How can an antibody grip a surface where long, positively charged lysines lie among hydrophobic and aromatic side chains? Covering nonpolar surface can favor binding, but covering a charge without offering it a partner is costly. That was the problem posed by this site on an HP0268 domain-containing protein from Helicobacter.

Target sequence: MELKLAKNAHKSKVTTKTTCEDVLKKCTQGINIFYFDKENSHKDMQKACAFFQKAGHSTHLHEVRYGIDEESYIYELHII

Starting antibody Fv: VH: QVQLTESGPGLVAPSQSLSITCTVSGFSLTSYPVHWVRQPPGKGLEWLVVINTEGNTEYNSALKSRLSISKDNSKSQVFLKMNSLQTDDTAMYYCAREDFGLYWGQGTTLTVSS VL: DIELTQSPATLSVTPGDSVSLSCRASQSVLQLLHWYQQKSHESPRLLIKYASVLESGIPSRFSGSGSGTDFTLSINSVETEDFGMYFCQQDMSFPFTFGGGTKLEIK

This is the structural model for those sequences.
């Protein structure tokens, strides 16, 4: 499953693609907080959480806002 | 083993163009973004540009009118072009692989002088 | 642009001392803050990624902390090979920006 990492939350078209498998690998290296672009659908973010839960991790997903506009957000995902 | 090696002209006259090649090994350009960063002698680091895995780019806006980046995935090469060189473009030029932080090449020196 | 301000500009210490280097961001970079070491005539070397995650192969005397706008690199019991320049860098937003650096030098 492909995911888009966030880099400039509201103005850049340049995102870095990753996979749930690669994110899980980063978790084993000690990285436990990830930021994903809003172009990932809510449904896809929920599927990613299910992937990590099946792999034995707890997940906490929420939106981080950076303005008053409801469209100005990125996803913050904690994988424990 | 991951390696990035920059090669360029070394010395260039003002107003001419720079072309620098970053040759990578140990990873695929379809898997990691590559950045260019420069460091004038005795000074700090200035980010220039990125090309991501899909070929999309983002430029430092202060330099965007003079910069161009491209890559050839099959040759494992990333290319930086900078036009209208001035003496204050004299610097060490690095390419770097992004993978949760930057992993740097050894750099290549550019001197812009008459 | 997000400005990163490092302090102090220079730390003069004796081997065996413990030190802390500061990096402050002009706006929140969350945890998207990395630390590099640059020795004379060398390219930068990644030390700490994501504010606090030690890069593989980096000695455990290095550690990082902070989030948002205030970040610290700590070196417990400085060794002679640790002298050089230290830079912080953010990749929260483009352009990526670096701090001005802290020079760690022998007293």
């Amino acid at each position: 499953m492909e995911l888009k990492l966030a880099k400039n939350a509201h103005k850049s078209k340049v995102t870095t693609k990753t996979t749930c498998e690669d994110v899980l690998k980063k978790c084993t290296q000690g990285i436990n907080i990830f930021y994903f672009d809003k172009e990932n659908s809510h449904k896809d973010m929920q599927k990613a959480c299910a992937f990590f839960q099946k792999a034995g991790h707890s997940t906490h997903l929420h939106e981080v806002r950076y303005g008053i506009d409801e469209e100005s957000y990125i996803y913050e995902l904690h994988i424990i | 083993q991951v390696q990035l090696t920059e090669s360029g002209p070394g010395l260039v006259a003002p107003s001419q163009s720079l072309s620098i090649t970053c040759t990578v090994s140990g990873f695929s350009l379809t898997s990691y973004p590559v950045h260019w960063v420069r460091q004038p002698p005795g000074k700090g680091l200035e980010w220039l540009v990125v090309i991501n895995t899909e070929g999309n780019t983002e430029y430092n806006s202060a330099l965007k009118s003079r910069l161009s980046i491209s890559k050839d995935n099959s040759k494992s090469q990333v290319f930086l072009k900078m036009n209208s060189l001035q003496t204050d473009d004299t610097a060490m030029y690095y390419c770097a692989r992004e993978d949760f932080g930057l992993y740097w090449g050894q750099g290549t020196t550019l001197t812009v002088s008459s | 642009d997000i400005e990163l301000t490092q302090s102090p500009a220079t730390l003069s210490v004796t081997p065996g001392d413990s030190v802390s280097l500061s990096c402050r961001a002009s706006q929140s970079v969350l945890q998207l803050l990395h630390w590099y070491q640059q020795k004379s005539h060398e390219s930068p070397r990644l030390l700490i990624k994501y504010a606090s995650v030690l890069e593989s192969g980096i000695p455990s005397r290095f550690s990082g902390s902070g989030s948002g706008t205030d970040f610290t690199l700590s070196i417990n019991s400085v060794e002679t090979e640790d002298f050089g320049m230290y830079f912080c860098q953010q990749d929260m937003s483009f352009p990526f920006t670096f701090g001005g650096g802290t020079k760690l030098e022998i007293k």

All structures and outcomes here were predicted by a model, and none was measured experimentally. Binder residues carry H: or L: for the heavy or light chain, target residues have no prefix, and numbering is sequential along each chain.

The first mutant combined H:Asn56Phe and H:Asp99Glu. The asparagine had grazed Lys13 and Val14, while the aspartate formed a salt bridge with Lys26. Introducing the pair sharply decreased predicted affinity, and no reliable binding arrangement emerged. Either the bulky ring or the longer acid may have fitted poorly.

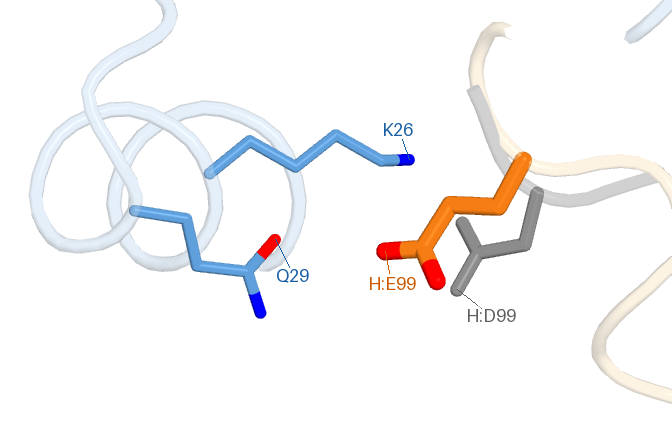
H:Asp99Glu near Lys26 and Gln29, with the old side chain gray, the new one orange and target residues blue. Here and below, any dashes link polar atoms that lie close in one sampled model; some don't hold up in repeat predictions, and the text doesn't count them.

H:Glu54Asp and H:Glu58Val altered a salt bridge to Lys17 and a residue that hydrogen-bonded to Ser12 and lay against Val14. This mutant was classified as affinity-reducing in the model. The valine kept only the Val14 contact, and the aspartate, probably too short, lost Lys17.

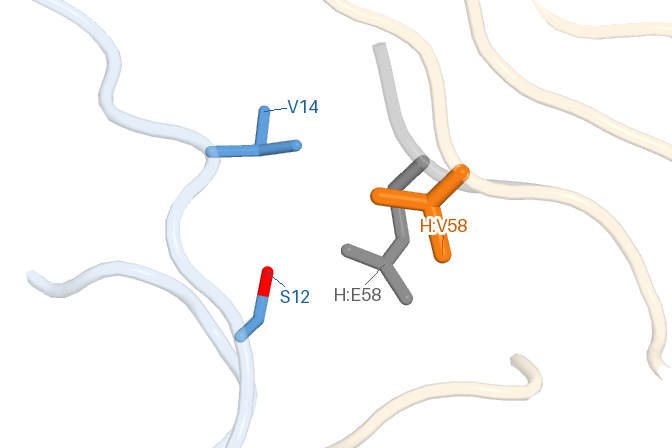
H:Glu58Val beside Ser12 and Val14.

H:Asp99Asn removed the charge facing Lys26 while preserving side-chain size. In silico, affinity fell far below that of the starting design, and the complex could not be placed with confidence. As this was the only substitution, the negative charge probably mattered.

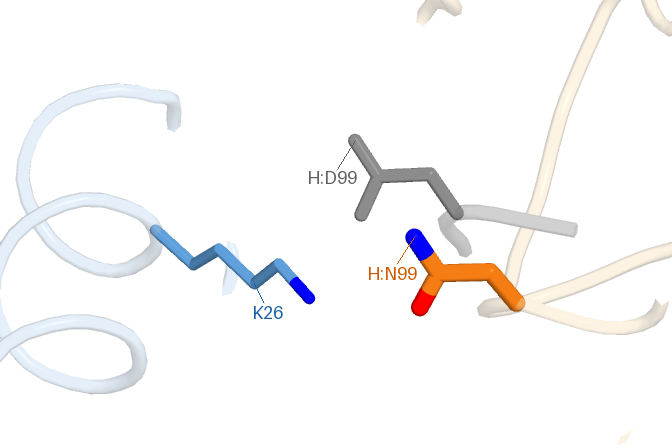
H:Asp99Asn near Lys26.

H:Phe100Gly came with L:Met92Leu. The phenylalanine had nestled among Leu5, Lys26, Ile31 and Phe34, whereas the methionine brushed Lys7, Asn8 and Ile74. Together they greatly lowered predicted affinity and left the binding geometry uncertain. Deleting so well-surrounded a ring was the likelier cause.

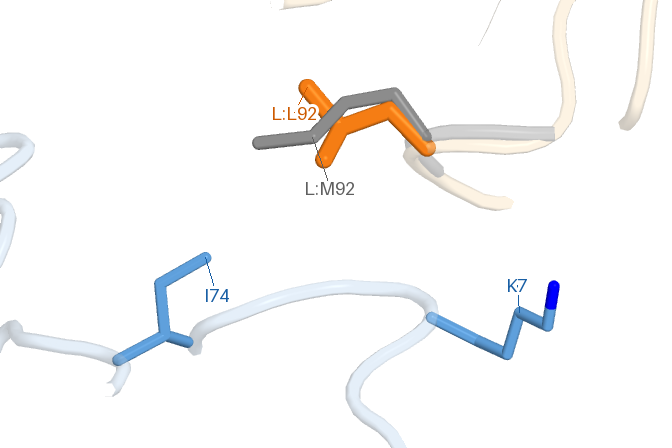
L:Met92Leu near Lys7 and Ile74, with the mutant laid onto the earlier design's pose.

H:Asn52Asp and H:Thr53Asp added acids to CDR-H2. The asparagine had touched Val14 and hydrogen-bonded to the Thr15 backbone, and the threonine had no lasting contact. The computed verdict was affinity-enhancing, and both were carried forward. H:Asp52 preserved its contacts, H:Asp53 approached Thr15 and Lys17, H:Val50 met Val14, and H:Asn56 settled against Lys13 and Val14. Negative charge plausibly suited this lysine-flanked stretch.

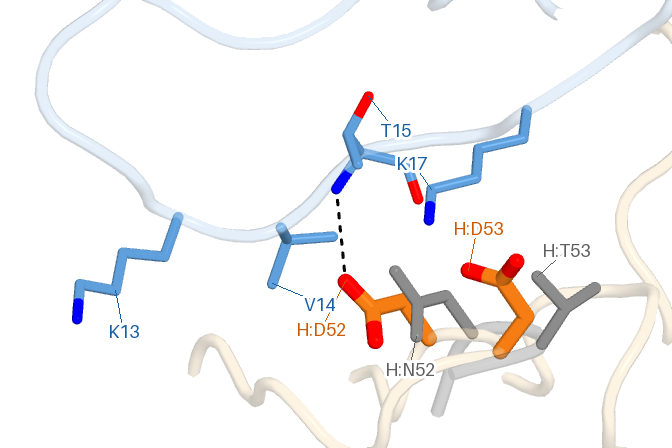
H:Asn52Asp and H:Thr53Asp alongside Lys13, Val14, Thr15 and Lys17.

L:Leu32Ile and L:Met92Leu reshaped side chains that now rested on Tyr35 and Tyr66, respectively. Modelled affinity improved over the best design so far, and both were kept. Each retained its tyrosine, and L:Leu92 added contact with Ala6 and a hydrogen bond between its backbone and that of Asn8. Elsewhere, H:Asp53 paired with Lys17 and H:Glu98 met Thr16. The light chain may have seated more snugly, though neither substitution could be credited alone.

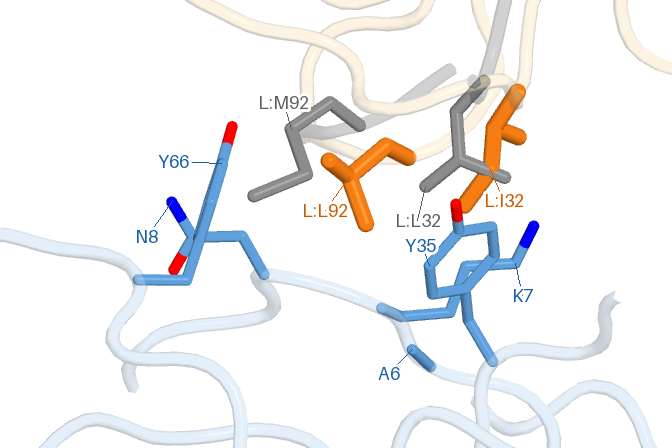
L:Met92Leu and L:Leu32Ile among Ala6, Lys7, Asn8, Tyr35 and Tyr66.

H:Asn56Asp and L:Phe94Met replaced an amide that touched Lys13 and Val14, hydrogen-bonding to the Lys13 backbone, and a ring lying on Ala9 and Val14. Introducing them decreased predicted affinity. The aspartate lost the hydrogen bond, perhaps because it cannot donate one, and the methionine shifted to Asn8. The H:Asp53 salt bridge also disappeared.

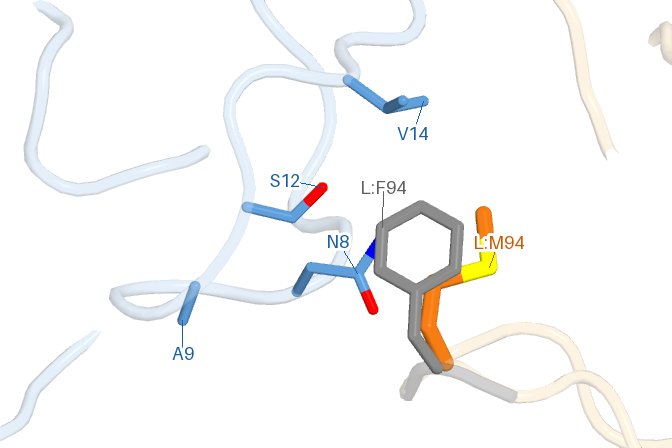
L:Phe94Met near Asn8, Ala9, Ser12 and Val14.

H:Thr57Asn changed a residue skimming Ser12 and Val14, while L:Ile32Leu restored the original side chain against Tyr35. The model classed this mutant as affinity-reducing. The asparagine still grazed Val14 and the leucine still met Tyr35, but the links from H:Asp53 to Lys17 and H:Glu98 to Thr16 were lost. Small shape changes may have shifted the whole interface.

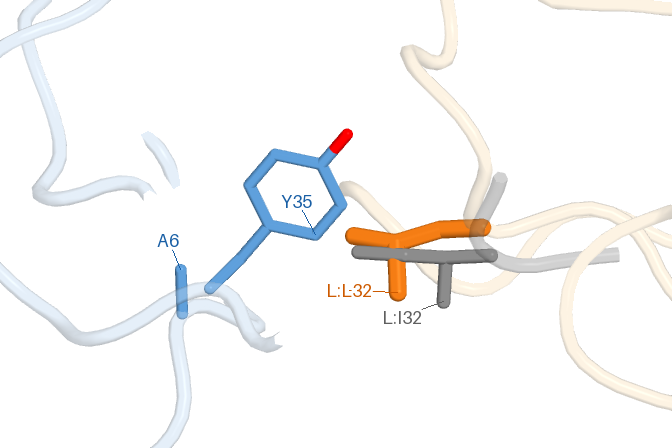
L:Ile32Leu near Ala6 and Tyr35.

L:Asp91Asn and L:Phe96Glu moved a negative charge around Lys7, which had hydrogen-bonded to the aspartate's backbone and lightly touched the ring. In silico, affinity declined steeply. The backbone bond survived, and the glutamate even formed a salt bridge with Lys7. That apparently could not repay neutralizing one position and putting charge where an aromatic ring had been.

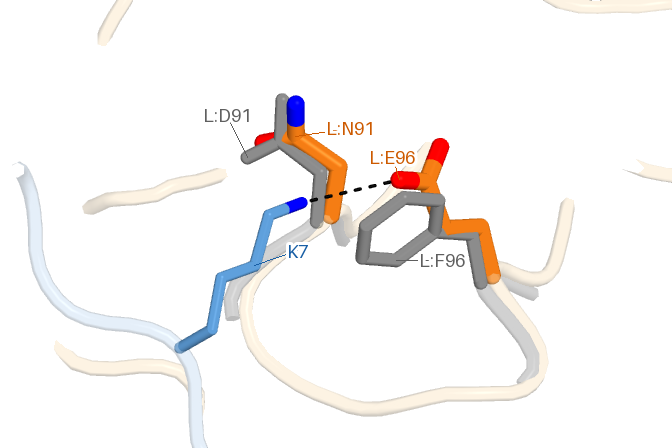
L:Asp91Asn and L:Phe96Glu around Lys7.

L:Tyr50Ala and L:Ser93Asn changed a ring resting on Tyr35 and a serine at the fringe of Asn8 and Tyr66. The pair weakened predicted binding. The alanine no longer reached the target, the asparagine only brushed Ala9 and Tyr66, and heavy-chain contacts with Thr16 and Lys17 lapsed. Losing the aromatic contact was a plausible cause.

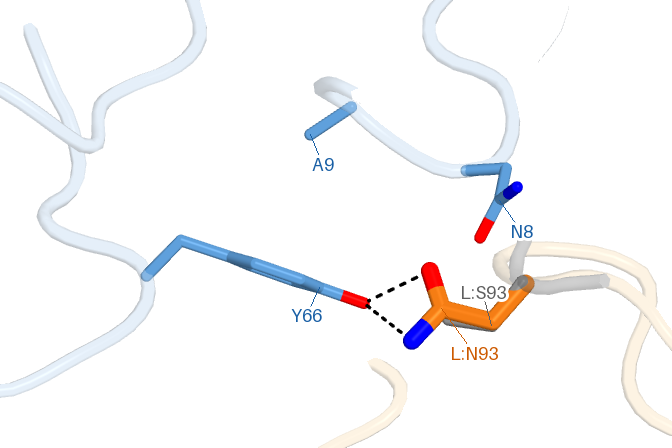
L:Ser93Asn near Asn8, Ala9 and Tyr66.

H:Glu58Leu replaced an acid that hydrogen-bonded to Ser12 and lay against both Ser12 and Val14. It was classified as affinity-enhancing in the model and joined the best design so far. Leucine gave up the hydrogen bond but covered both residues, while L:Asp91 gained a salt bridge to Lys7 and L:Phe94 engaged Lys7 and the Asn8 backbone. The spot seemed to prefer a nonpolar side chain, perhaps one with more reach than the valine tried earlier.

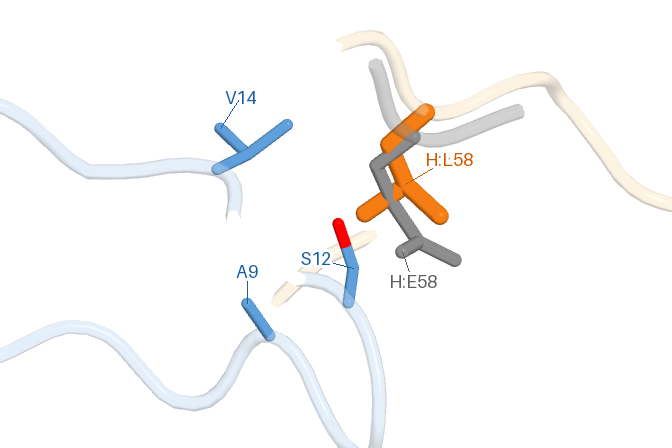
H:Glu58Leu beside Ala9, Ser12 and Val14.

H:Leu58Asn altered that same contact with Ser12 and Val14, and L:Ser28Lys changed a residue just within reach of Tyr66. Computed affinity dropped far below the best design so far. The asparagine recovered a hydrogen bond to Ser12 and still touched Val14, while the lysine found no partner. This fitted a nonpolar preference at H:58, although adding positive charge against a lysine-rich target may also have hurt.

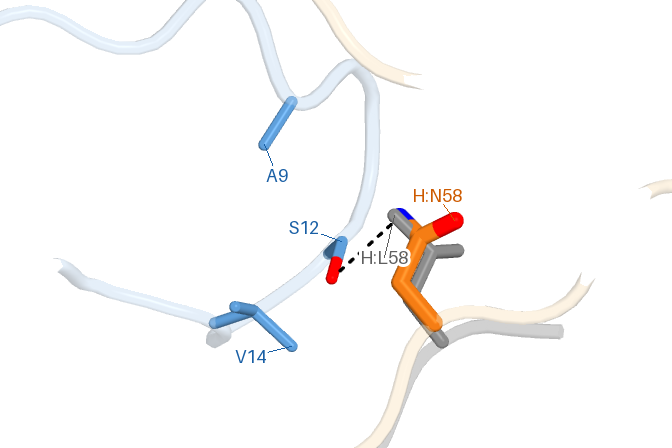
H:Leu58Asn beside Ala9, Ser12 and Val14.

H:Val50Phe enlarged a residue touching Val14, and H:Asp53Gly removed a partner of Lys17. Introducing both decreased predicted affinity. The ring still met Val14, but H:Asp52 slipped off that residue and the glycine made no steady contact. Crowding, the missing salt bridge or both could have been responsible.

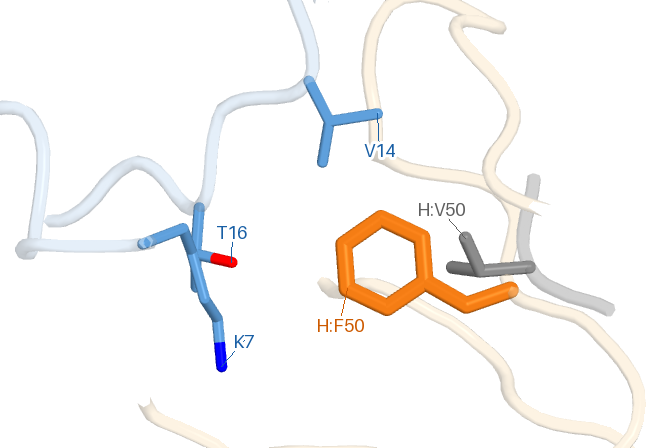
H:Val50Phe near Lys7, Val14 and Thr16.

H:Glu98Leu and L:Asp91Trp replaced both acids paired with Lys7, the glutamate having also hydrogen-bonded to Thr16. The computed classification was strongly affinity-reducing. The leucine lost touch with the target, the tryptophan lay on Leu5, and H:Asp99 let go of Lys26. New hydrophobic contacts probably could not compensate for leaving Lys7 without a counter-charge.

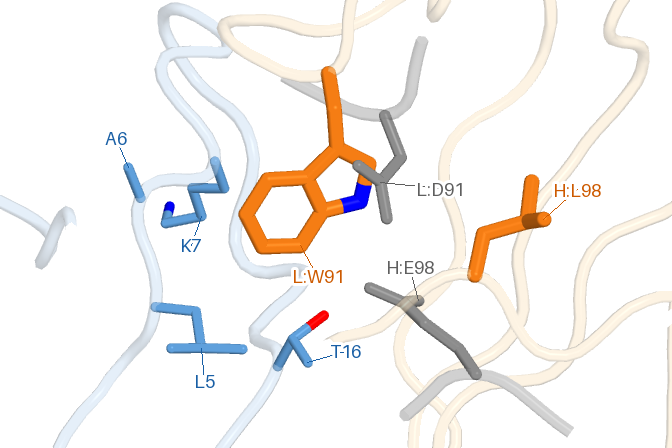
L:Asp91Trp and H:Glu98Leu near Leu5, Ala6, Lys7 and Thr16.

H:Asp52Leu and H:Phe100Leu changed the residue holding Val14 and the Thr15 backbone, and the ring among Leu5, Lys26, Ile31 and Phe34. In silico, affinity declined sharply. H:Leu52 kept Val14 but lacked the hydrogen bond, and H:Leu100 reached only Lys26 and Ile31. As with glycine, a smaller side chain seemed unable to fill the ring's place, though both losses may have counted.

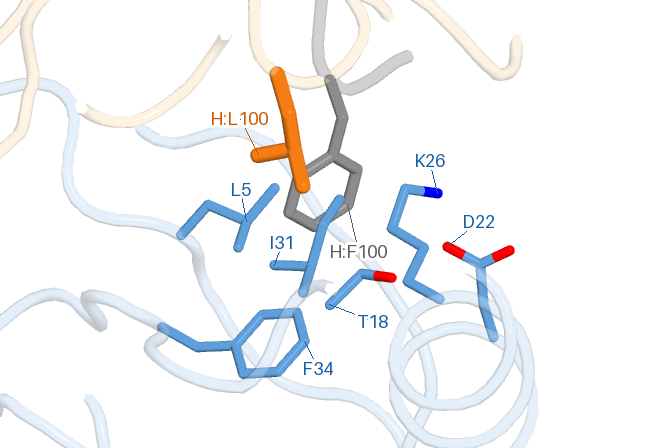
H:Phe100Leu among Leu5, Thr18, Asp22, Lys26, Ile31 and Phe34.

L:Ile32Val shortened the side chain on Tyr35, and L:Lys49Ile replaced a framework residue that touched Ile31 and hydrogen-bonded to Gln29. The pair left predicted affinity about unchanged and was not kept. Both retained their nonpolar contacts, and L:Glu55 took over bonding to Gln29. New light-chain contacts may have offset the loss of the H:Asp99 salt bridge and of H:Phe100's contact with Ile31.

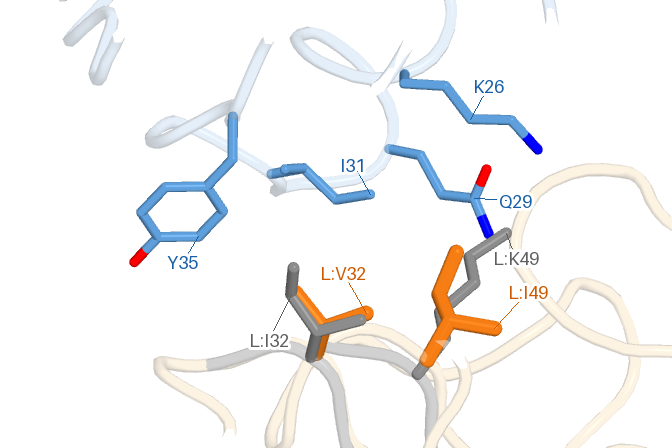
L:Lys49Ile and L:Ile32Val near Lys26, Gln29, Ile31 and Tyr35.

H:Pro33Ser changed a CDR-H1 residue resting on Thr16. The model rated it roughly affinity-neutral, and proline stayed. The serine only skimmed Thr15 and Thr16, while L:Tyr50 picked up Ile31, suggesting that the proline contact was minor or readily compensated.

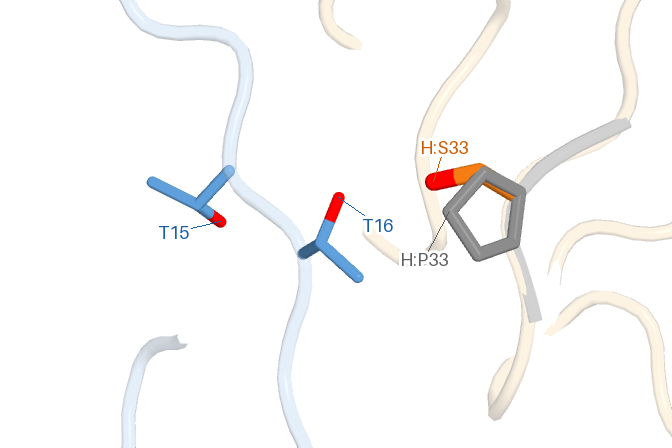
H:Pro33Ser near Thr15 and Thr16.

The best design overall carried H:Asn52Asp, H:Thr53Asp, H:Glu58Leu, L:Leu32Ile and L:Met92Leu. It was predicted to bind far better than the starting antibody, with a confidently modelled interface.

Final design: VH: QVQLTESGPGLVAPSQSLSITCTVSGFSLTSYPVHWVRQPPGKGLEWLVVIDDEGNTLYNSALKSRLSISKDNSKSQVFLKMNSLQTDDTAMYYCAREDFGLYWGQGTTLTVSS VL: DIELTQSPATLSVTPGDSVSLSCRASQSVLQILHWYQQKSHESPRLLIKYASVLESGIPSRFSGSGSGTDFTLSINSVETEDFGMYFCQQDLSFPFTFGGGTKLEIK

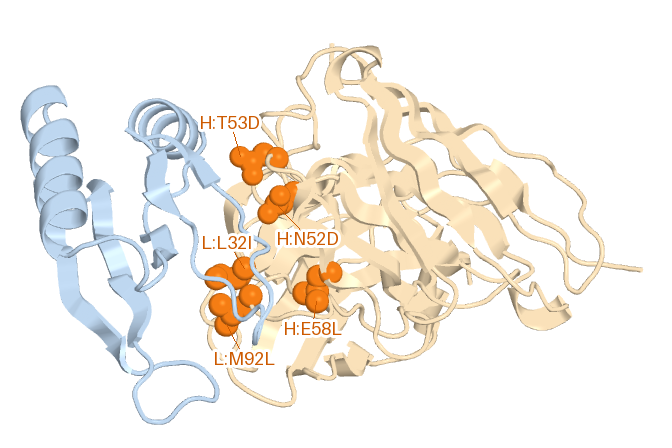
The final complex, with the target pale blue, the binder pale orange and side chains that differ from the start as orange spheres.

For this target, the predictions favored acids facing the lysines: H:Glu98 and L:Asp91 at Lys7, H:Asp53 and H:Glu54 at Lys17, and H:Asp99 at Lys26. Between them, they favored a full aromatic ring at H:100, a backbone hydrogen bond from H:Asp52 to Thr15, and nonpolar cover for Val14 from H:Val50, H:Leu58 and L:Phe94. On the light chain, a β-branched residue at L:32 and tyrosine at L:50 suited Tyr35, and leucine at L:92 suited Ala6 and Tyr66.

Because most substitutions came in pairs, the clearest single-position evidence was for H:Asp99 and H:Leu58, with H:33 tolerating serine. The predictions argued against neutralizing, resizing or relocating the key acids, shrinking the aromatic contacts, or adding a polar group merely because it could form a hydrogen bond or salt bridge.